The starting design is a nanobody modelled against a helical face of a helix-turn-helix domain-containing protein from Streptococcus. The structures and binding effects described here, however plausible, are computed and have not been measured.

Target sequence: MCKHKIIDSIKKFDRKLAIIGDILRSKRLELSLEKRSREFFLEDRISKGLLEESSISIETLKNIENGKTMPTLSTLKVLSVALEVDFHELIDKIYEYI

Starting nanobody: QVQLVESGGGSAQPGGSLRLSCAVSGSISESNVFGWFRQAPGKQRELVARISGLTGITNYADSVKGRFTISRDNGWNTVYLQSNSLKPEDSAVYYCNVGDLISELGDEDDYWGQGTQVTVSS

This is the structural model for those sequences.
């Protein structure tokens, strides 16, 4: 039986932004970190020299991952280092959604 | 309103396999994210596997990578966890979870199944 599912309209979302956000969230979740949270990710990356303090706020990361905002090119550069992903590979993965 | 019913749990020998199923009923959208969590006695509930309804991208806990596979049918009526090469450490109650892409999985406000026990003998 094929059940036709309806998109939840609780919050307006941009499909392309949501896909970009989900790709970035997935890369964060692929890291072998002690904790899964965004807060721990930022703290861990700073402590390991993969992210400069104050370069990206937890609110900015949350909004990007949740598809609320388009990351800037400079933010993607910062995130590629923090996520341990090649910047060009990251751009290739999100190119069709920009 | 979403309802989730897990099945397929049971006992296994080390190195064995189990296929867990989560029957999904109610209103589901592409903005939903599906997961399997597990909780062993005295431990915190942990994410085992995740699959996004929007992108199909999957993520796994390090402890199950290469051994477990999350999947679903075409209509998202059933979400599966194929659990291969089972170890005693995999013994736990496994829960199906459905959340929104906007929030992380595992929220108390997500939809949860009742759980299915997996027991791997030592």
């Amino acid at each position: 039986m094929c059940k036709h599912k309806i998109i939840d309209s609780i919050k307006k979302f941009d499909r392309k932004l949501a896909i970009i956000g989900d790709i970035l969230r997935s890369k964060r979740l692929e890291l072998s970190l002690e904790k899964r949270s965004r807060e721990f990710f930022l703290e861990d990356r700073i402590s390991k020299g993969l992210l400069e303090e104050s370069s990206i706020s937890i609110e900015t990361l949350k909004n990007i991952e949740n598809g609320k905002t388009m990351p800037t090119l400079s933010t993607l550069k910062v995130l590629s280092v923090a996520l341990e992903v090649d910047f060009h590979e990251l751009i290739d993965k999100i190119y069709e959604y920009i | 309103q979403v309802q989730l019913v897990e099945s397929g749990g049971g006992s296994a020998q080390p190195g064995g396999s189990l296929r867990l199923s989560c029957a999904v009923s109610g209103s589901i959208s592409e903005s939903n994210v599906f997961g399997w969590f597990r909780q062993a006695p005295g431990k915190q509930r942990e994410l085992v596997a995740r699959i996004s309804g929007l992108t199909g991208i999957t993520n796994y806990a390090d402890s199950v990578k290469g051994r477990f596979t999350i999947s679903r049918d075409n209509g998202w009526n059933t979400v599966y966890l194929q659990s291969n090469s089972l170890k005693p450490e995999d013994s736990a109650v496994y829960y199906c979870n459905v959340g929104d892409l906007i929030s992380e999985l595992g929220d108390e406000d997500d939809y949860w199944g009742q759980g299915t026990q997996v027991t791997v003998s030592s």

Residues are numbered sequentially along each chain, without an antibody numbering scheme. The binder's CDR2 loop lies along the target helix running from Arg15 to Glu30, CDR1 reaches target Ile7 and Arg15, and CDR3 meets target Arg25, Arg28, Arg36 and Asn66. Every mutation is in the binder, and each mutant is built from and compared with the best design so far, the incumbent.

Binder Ile57 in CDR2 rests on target Ile23. In CDR3, Leu101 lies against target Asp22 and bonds through its backbone to Arg25, while the Leu105 backbone bonds to target Arg36. What is the expected outcome of arginine in place of Ile57, glutamate in place of Leu101 and valine in place of Leu105?

Result: Probably much diminished binding, with no reliable pose. Charges replace hydrophobic contacts, and Glu101 could repel target Asp22, but no mutation can be blamed individually.

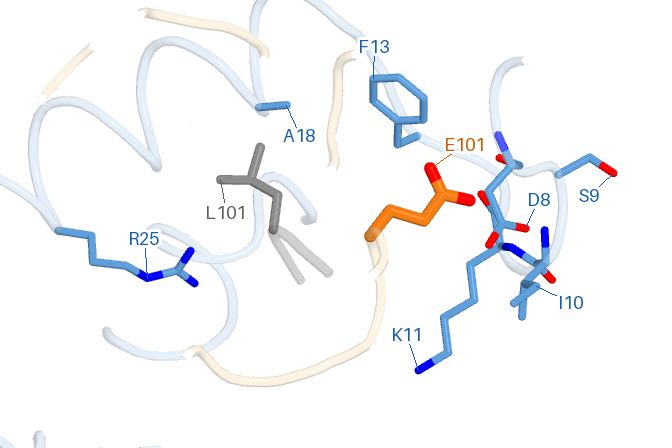
Glutamate in place of Leu101 near target Ala18 and Arg25, with the old side chain gray, the new one orange and target residues blue. Each close-up shows one of several predicted models, with close polar atoms joined by dashes; some don't hold up in repeat predictions, and the text doesn't count them.

Binder Ser52 in CDR2 hydrogen-bonds to target Asp22. With threonine in place of Ser52, is the mutant a tighter or looser binder?

Result: Far looser, by prediction, and no convincing pose emerges. Threonine keeps the hydroxyl, so its extra methyl group probably crowds a snug site.

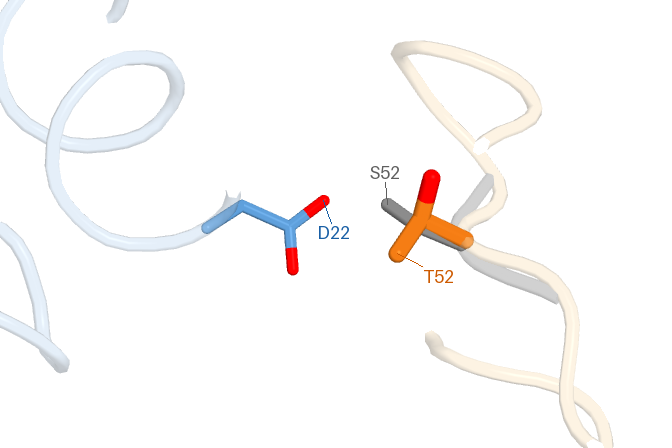
Threonine in place of Ser52, beside target Asp22.

Binder Leu54 in CDR2 nestles against target Arg15, Ala18 and Ile19. With phenylalanine in place of Leu54, would the binder hold on more firmly?

Result: No, much less firmly in the model, which cannot place it with confidence. A rigid ring may be too bulky for this patch of helix.

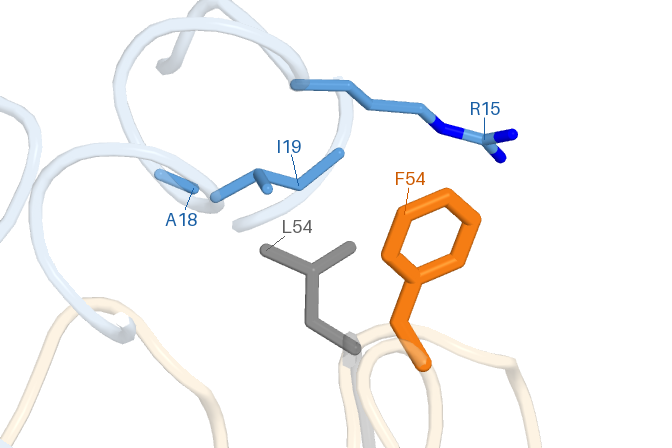
Phenylalanine in place of Leu54, with target Arg15, Ala18 and Ile19.

In CDR1, binder Ile28 grazes target Lys5, and Ser31 has no lasting contact. How does a mutant with alanine in place of Ile28 and isoleucine in place of Ser31 bind?

Result: About as the incumbent does, by prediction, so neither mutation is kept. The pose moves, Ala28 loses touch, Ile31 meets target Phe13, and binder Ile57 gains target Ser26. These changes may be minor or may cancel.

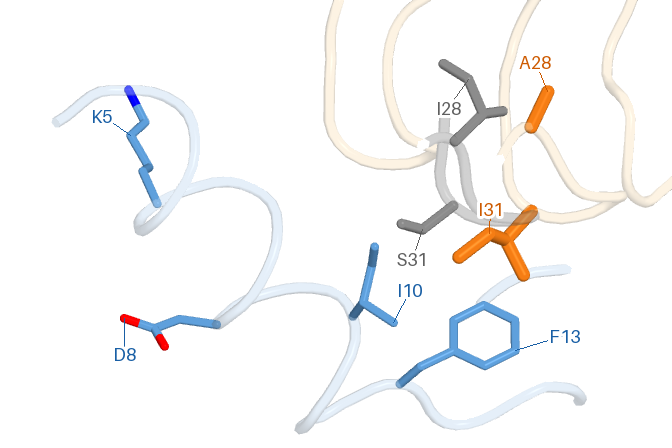
Isoleucine in place of Ser31 and alanine in place of Ile28, near target Lys5 and Phe13.

Up, down or flat: binding with aspartate in place of Ser52, the binder's hydrogen-bond partner for target Asp22?

Result: Predicted binding is sharply down, without a dependable pose. A hydrogen-bond donor gives way to a larger, negative group that probably repels Asp22. Taken with threonine, this suggests the site needs a very small donor.

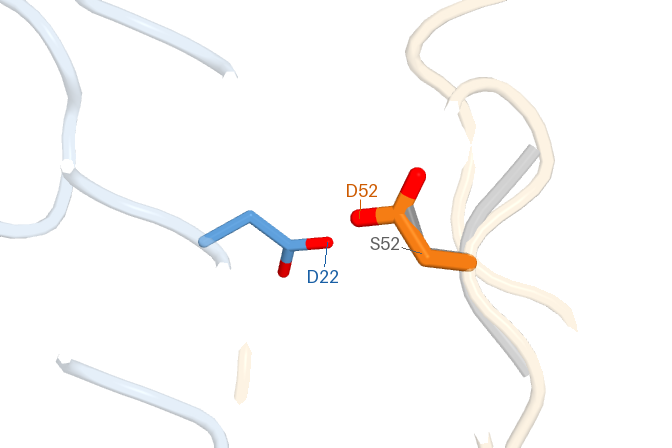
Aspartate in place of Ser52, beside target Asp22.

Binder Ile57 contacts target Ile23, and the backbone of Ile102 in CDR3 bonds to target Asn66. Is the binder improved by valine in place of Ile57 and glutamine in place of Ile102?

Result: It appears not; predicted binding hardly changes, and the incumbent stays. In a shifted pose, Gln102 bonds to the target's Lys12 backbone and lies against Phe13 and Lys68. Val57 only brushes the helix, and contacts with target Leu29 and Arg36 are lost, perhaps offsetting the gains.

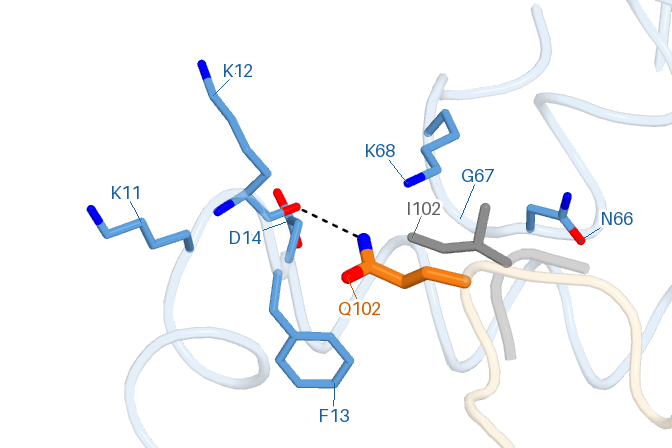
Glutamine in place of Ile102, near target Lys12, Phe13, Asn66 and Lys68.

Binder Leu101 leans on target Asp22, with a backbone bond to Arg25. What is the expected outcome of phenylalanine in place of Leu101?

Result: Probably improved binding, and this mutant becomes the incumbent. Phe101 preserves those contacts and adds target Ala18 and Asn66. The broad ring seems to fill the space between two target helices better than leucine.

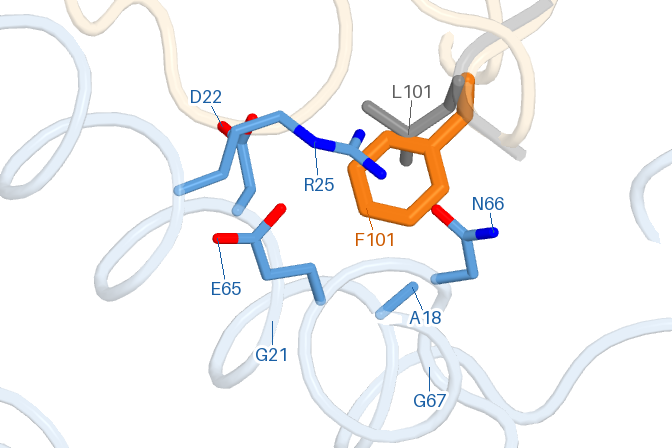
Phenylalanine in place of Leu101, among target Ala18, Asp22, Arg25 and Asn66.

Binder Leu54 covers target Arg15, Ala18 and Ile19, while Ser103 in CDR3 has no stable partner. Do isoleucine in place of Leu54 and glycine in place of Ser103 make a tighter or looser binder?

Result: Neither; predicted affinity roughly matches the incumbent's, and both are dropped. Ile54 trades target Ala18 for Phe13, and Gly103 stays free. Position 54 appears to tolerate an aliphatic side chain of leucine's size.

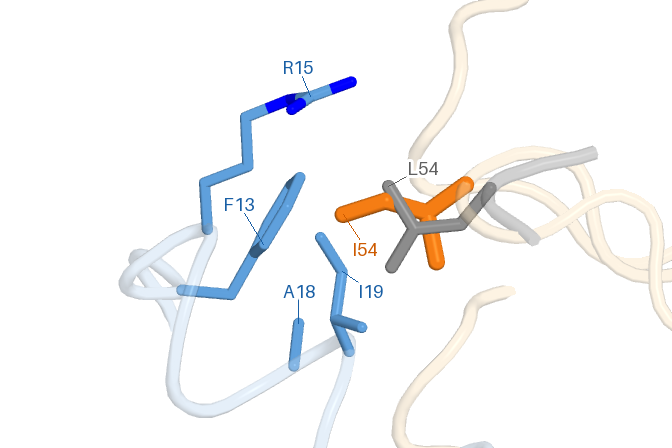
Isoleucine in place of Leu54, with target Phe13, Arg15, Ala18 and Ile19.

The binder's Phe101 ring touches target Ala18, Asp22 and Asn66. With asparagine in place of Phe101, would the binder hold on more firmly?

Result: No, less firmly, according to the prediction. The backbone bond to target Arg25 survives, but the ring's packing disappears and the pose shifts. A small polar side chain probably leaves the space underfilled.

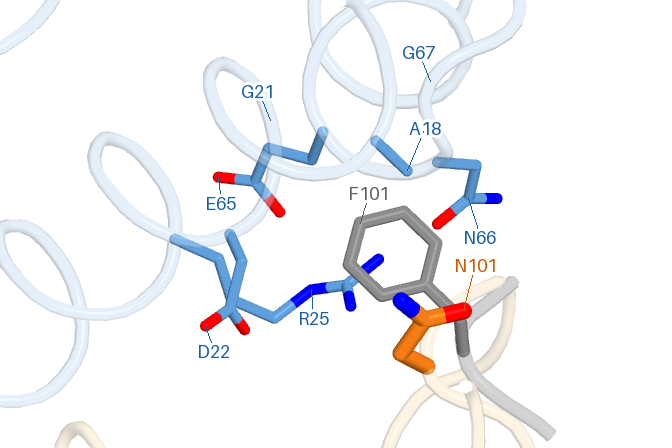
Asparagine in place of Phe101, among target Ala18, Asp22, Arg25 and Asn66.

In CDR3, binder Ile102 now rests on target Asn66, and Glu108 has no steady contact. How does a mutant with glycine in place of Ile102 and aspartate in place of Glu108 bind?

Result: Much as the incumbent does, in the model, so it is set aside. Gly102 skims target Arg25 and Asn66, Asp108 stays free, and binder Arg50 loses a bond to target Ser26. The isoleucine side chain seems dispensable.

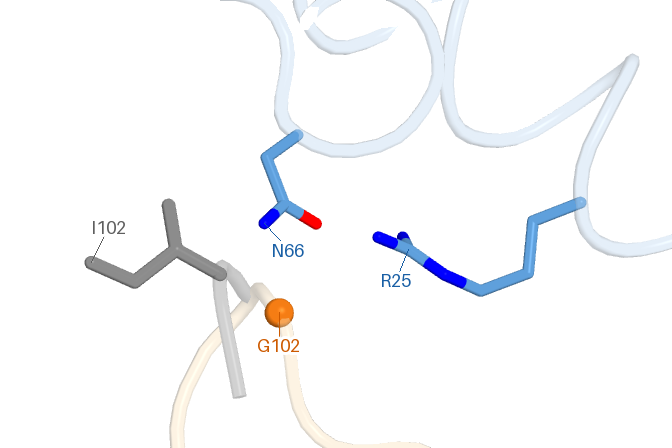
Glycine in place of Ile102, near target Arg25 and Asn66.

Binder Ile28 is now out of contact, and Leu54 lies on the target helix. Arg50 in CDR2 forms a salt bridge with target Asp22, bonds to Ser26 and touches Leu29, though it sits near the like-charged Arg25. Up, down or flat: binding with glutamate in place of Ile28, asparagine in place of Arg50 and methionine in place of Leu54?

Result: Far down, by prediction, with no trustworthy pose. Losing the salt bridge is a plausible cause, though the other mutations may contribute.

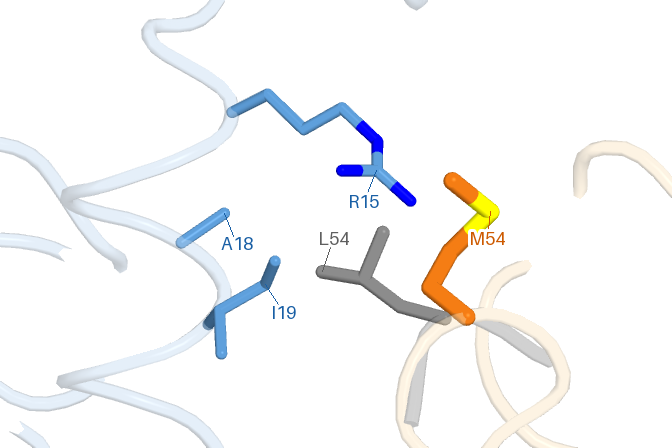
Methionine in place of Leu54, with target Arg15, Ala18 and Ile19.

Binder Ser29 in CDR1 currently lacks a partner, Thr55 in CDR2 touches target Ile19 and hydrogen-bonds to Asp22, and Ile102 meets target Asn66. Is the binder improved by valine in place of Ser29 and tyrosine in place of both Thr55 and Ile102?

Result: It appears not; predicted binding worsens greatly, and no pose is convincing. Tyrosine may not fit where the compact Thr55 meets the helix, but that mutation is not tested alone.

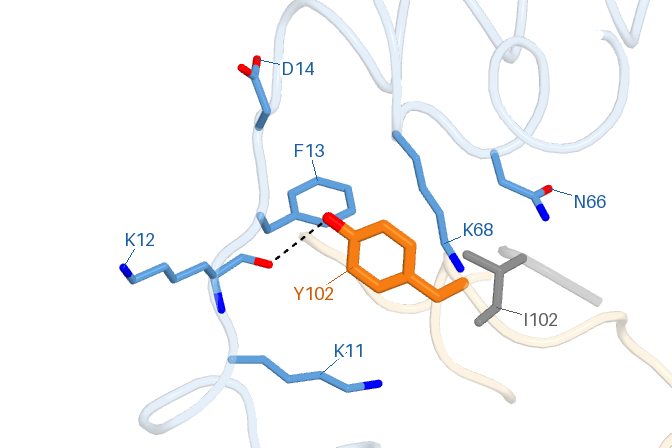
Tyrosine in place of Ile102, near target Phe13, Asn66 and Lys68.

Binder Thr58 in CDR2 grazes target Glu30, and Ile102 lies on target Asn66. What is the expected outcome of tyrosine in place of Thr58 and asparagine in place of Ile102?

Result: Probably much diminished binding. Tyr58 finds no partner, the Asn102 backbone bonds to target Asn66, and binder Leu105 loses its bond to target Arg36. These modest changes do not explain so large a drop.

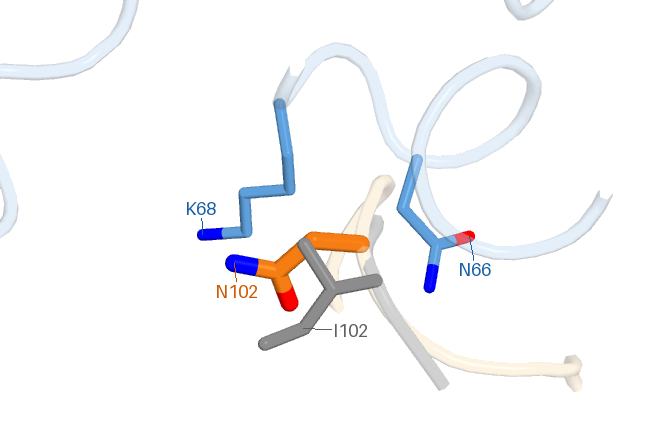
Asparagine in place of Ile102, near target Asn66 and Lys68.

In CDR1, binder Ile28 is free, while the binder's Glu30 forms a salt bridge with target Arg15. Do valine in place of Ile28 and arginine in place of Glu30 make a tighter or looser binder?

Result: Much looser, in the model. Neither new residue holds the target, and the pose moves. Charge reversal opposite Arg15 is the likelier cause, since an earlier mutant tolerates a smaller residue at position 28.

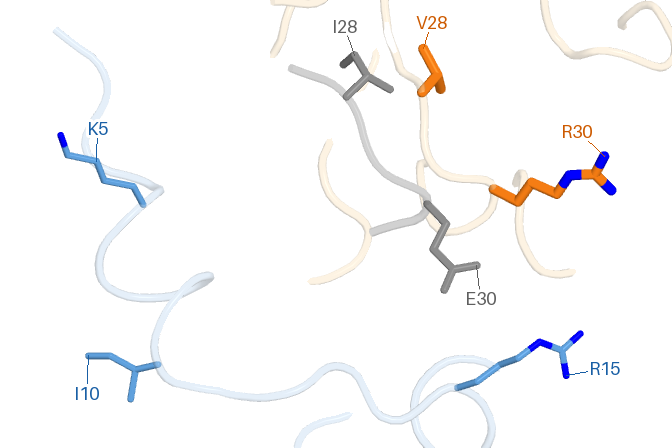
Arginine in place of Glu30 and valine in place of Ile28, near target Lys5, Ile10 and Arg15.

Binder Val33 in CDR1 has no regular contact, Thr58 brushes target Glu30, and Ile102 touches target Asn66. With isoleucine in place of Val33, lysine in place of Thr58 and glycine in place of Ile102, would the binder hold on more firmly?

Result: Yes, more firmly by prediction, and all three enter the incumbent. Ile33 remains free, while Lys58 and Gly102 make only glancing contacts. The binder resettles, bonding Asn59 to target Ser26 and the Tyr60 backbone to target Arg36 while giving up some other contacts. The new fit, or attraction between Lys58 and target Glu30, may help, but no mutation earns the credit alone.

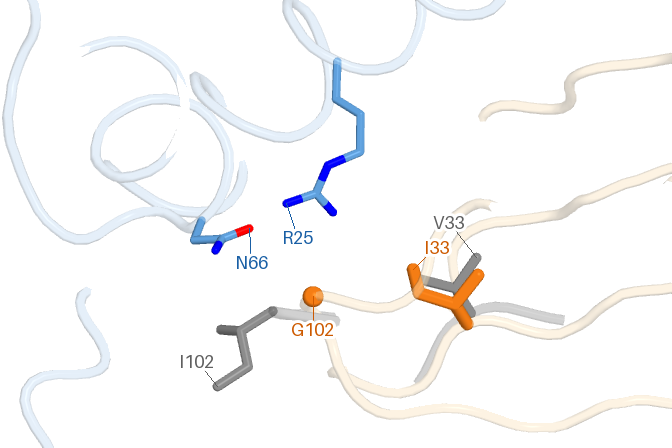
Glycine in place of Ile102 and isoleucine in place of Val33, with target Arg25 and Asn66.

Binder Ser103 now lightly touches target Arg25. How does a mutant with glycine in place of Ser103 bind?

Result: More weakly than the incumbent, by prediction. Gly103 still grazes Arg25, but the pose shifts, and at target Arg36 the binder trades its Tyr60 bond for packing by Leu47. Added loop flexibility may matter, though only in some settings, since this mutation is tolerated earlier alongside Ile54.

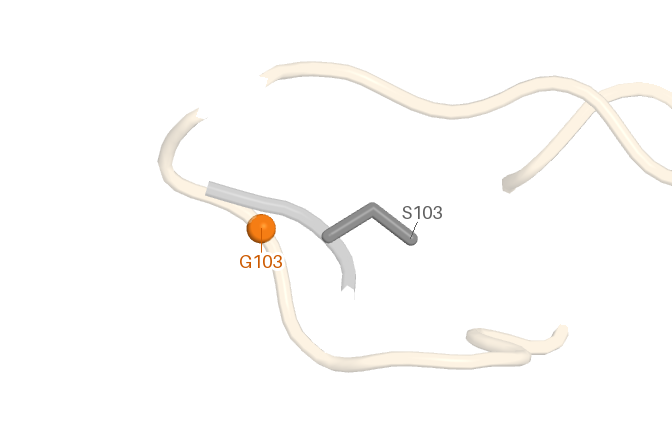
Glycine in place of Ser103, with no target residue close enough to draw.

Binder Ser103 skims target Arg25, and Gly106 in CDR3 has no partner. Up, down or flat: binding with glycine in place of Ser103 and valine in place of Gly106?

Result: Roughly flat in the model, so the incumbent stands. Gly103 brushes target Ser37, and Val106 stays free. In a shifted pose, binder Ile33 and Asp100 engage target Arg25, while Phe101 leaves target Ala18 and Asp22. Valine seems to offset the cost of Gly103, perhaps by stiffening the loop.

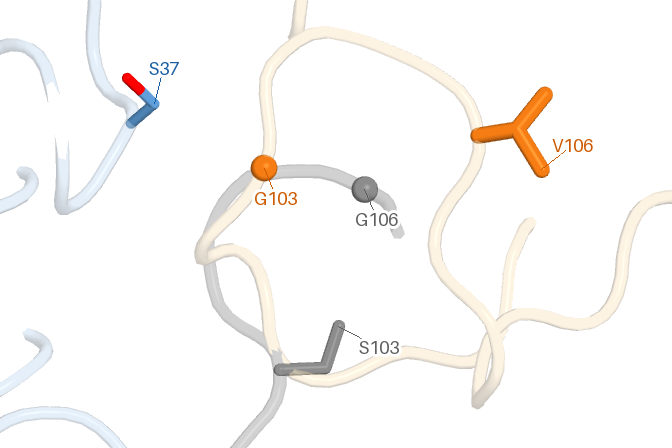
Glycine in place of Ser103 and valine in place of Gly106, with target Ser37.

Binder Ser31 now sits against target Phe13, and Leu105 against target Arg36. Is the binder improved by leucine in place of Ser31 and asparagine in place of Leu105?

Result: It appears so; predicted binding strengthens, and both mutations are kept. Leu31 only grazes target Ala18, and Asn105 has no steady contact, so the benefit is probably indirect. As the pose shifts, binder Ile33 meets target Arg25, and binder Asn59 and Lys65 engage target Glu30, although Phe101 leaves target Ala18 and Asp22.

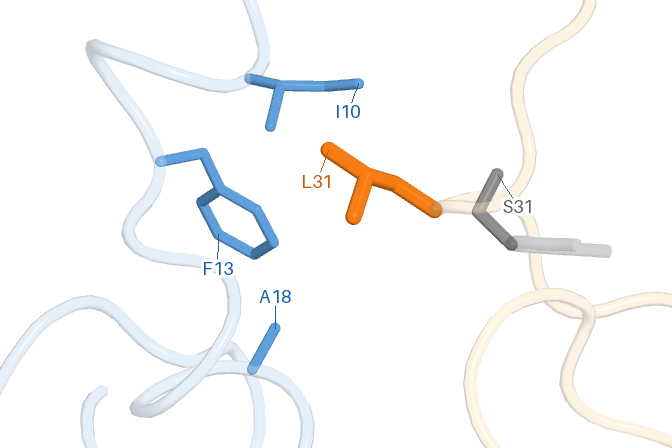
Leucine in place of Ser31, near target Ile10, Phe13 and Ala18.

This mutant is the best overall, with a confidently modelled interface and far better predicted binding than the start. It carries Leu31, Ile33, Lys58, Phe101, Gly102 and Asn105.

Final nanobody: QVQLVESGGGSAQPGGSLRLSCAVSGSISELNIFGWFRQAPGKQRELVARISGLTGIKNYADSVKGRFTISRDNGWNTVYLQSNSLKPEDSAVYYCNVGDFGSENGDEDDYWGQGTQVTVSS

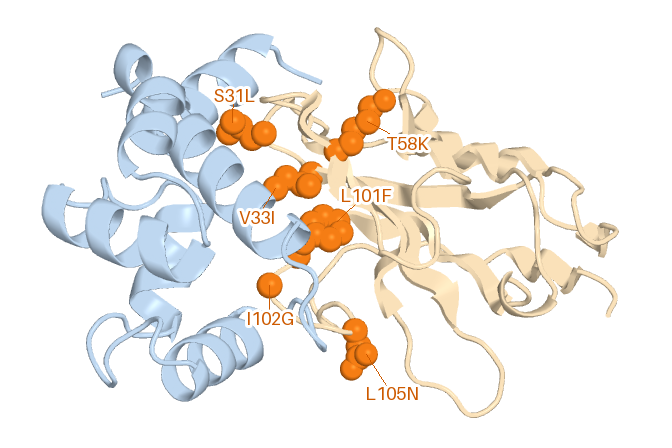
The final complex, with the target pale blue, the binder pale orange and side chains that differ from the start as orange spheres.

What does this target want from a binder? The predictions favor a closely fitted CDR2. Target Asp22 takes a salt bridge from binder Arg50 and hydrogen bonds from the small Ser52 and Thr55. Aliphatic side chains at binder positions 54 and 57 cover target Ala18, Ile19 and Ile23, and binder Asn59 bonds to target Ser26 and Glu30. Around this core, charges pair up: binder Glu30, Asp62 and Asp100 with target Arg15, Arg36 and Arg38 respectively, and binder Lys65 with target Glu30.

In CDR3, the predictions favor phenylalanine at 101 over leucine or asparagine, although its ring contacts depend on the pose and its final link is a backbone bond to target Arg28. Glycine suffices at 102. They disfavor extra bulk or negative charge at 52, phenylalanine at 54, and glycine at 103 without a compensating change. Less certainly, because these come in combinations, they argue against a positive charge facing target Arg15, the loss of binder Arg50 and a large ring at 55.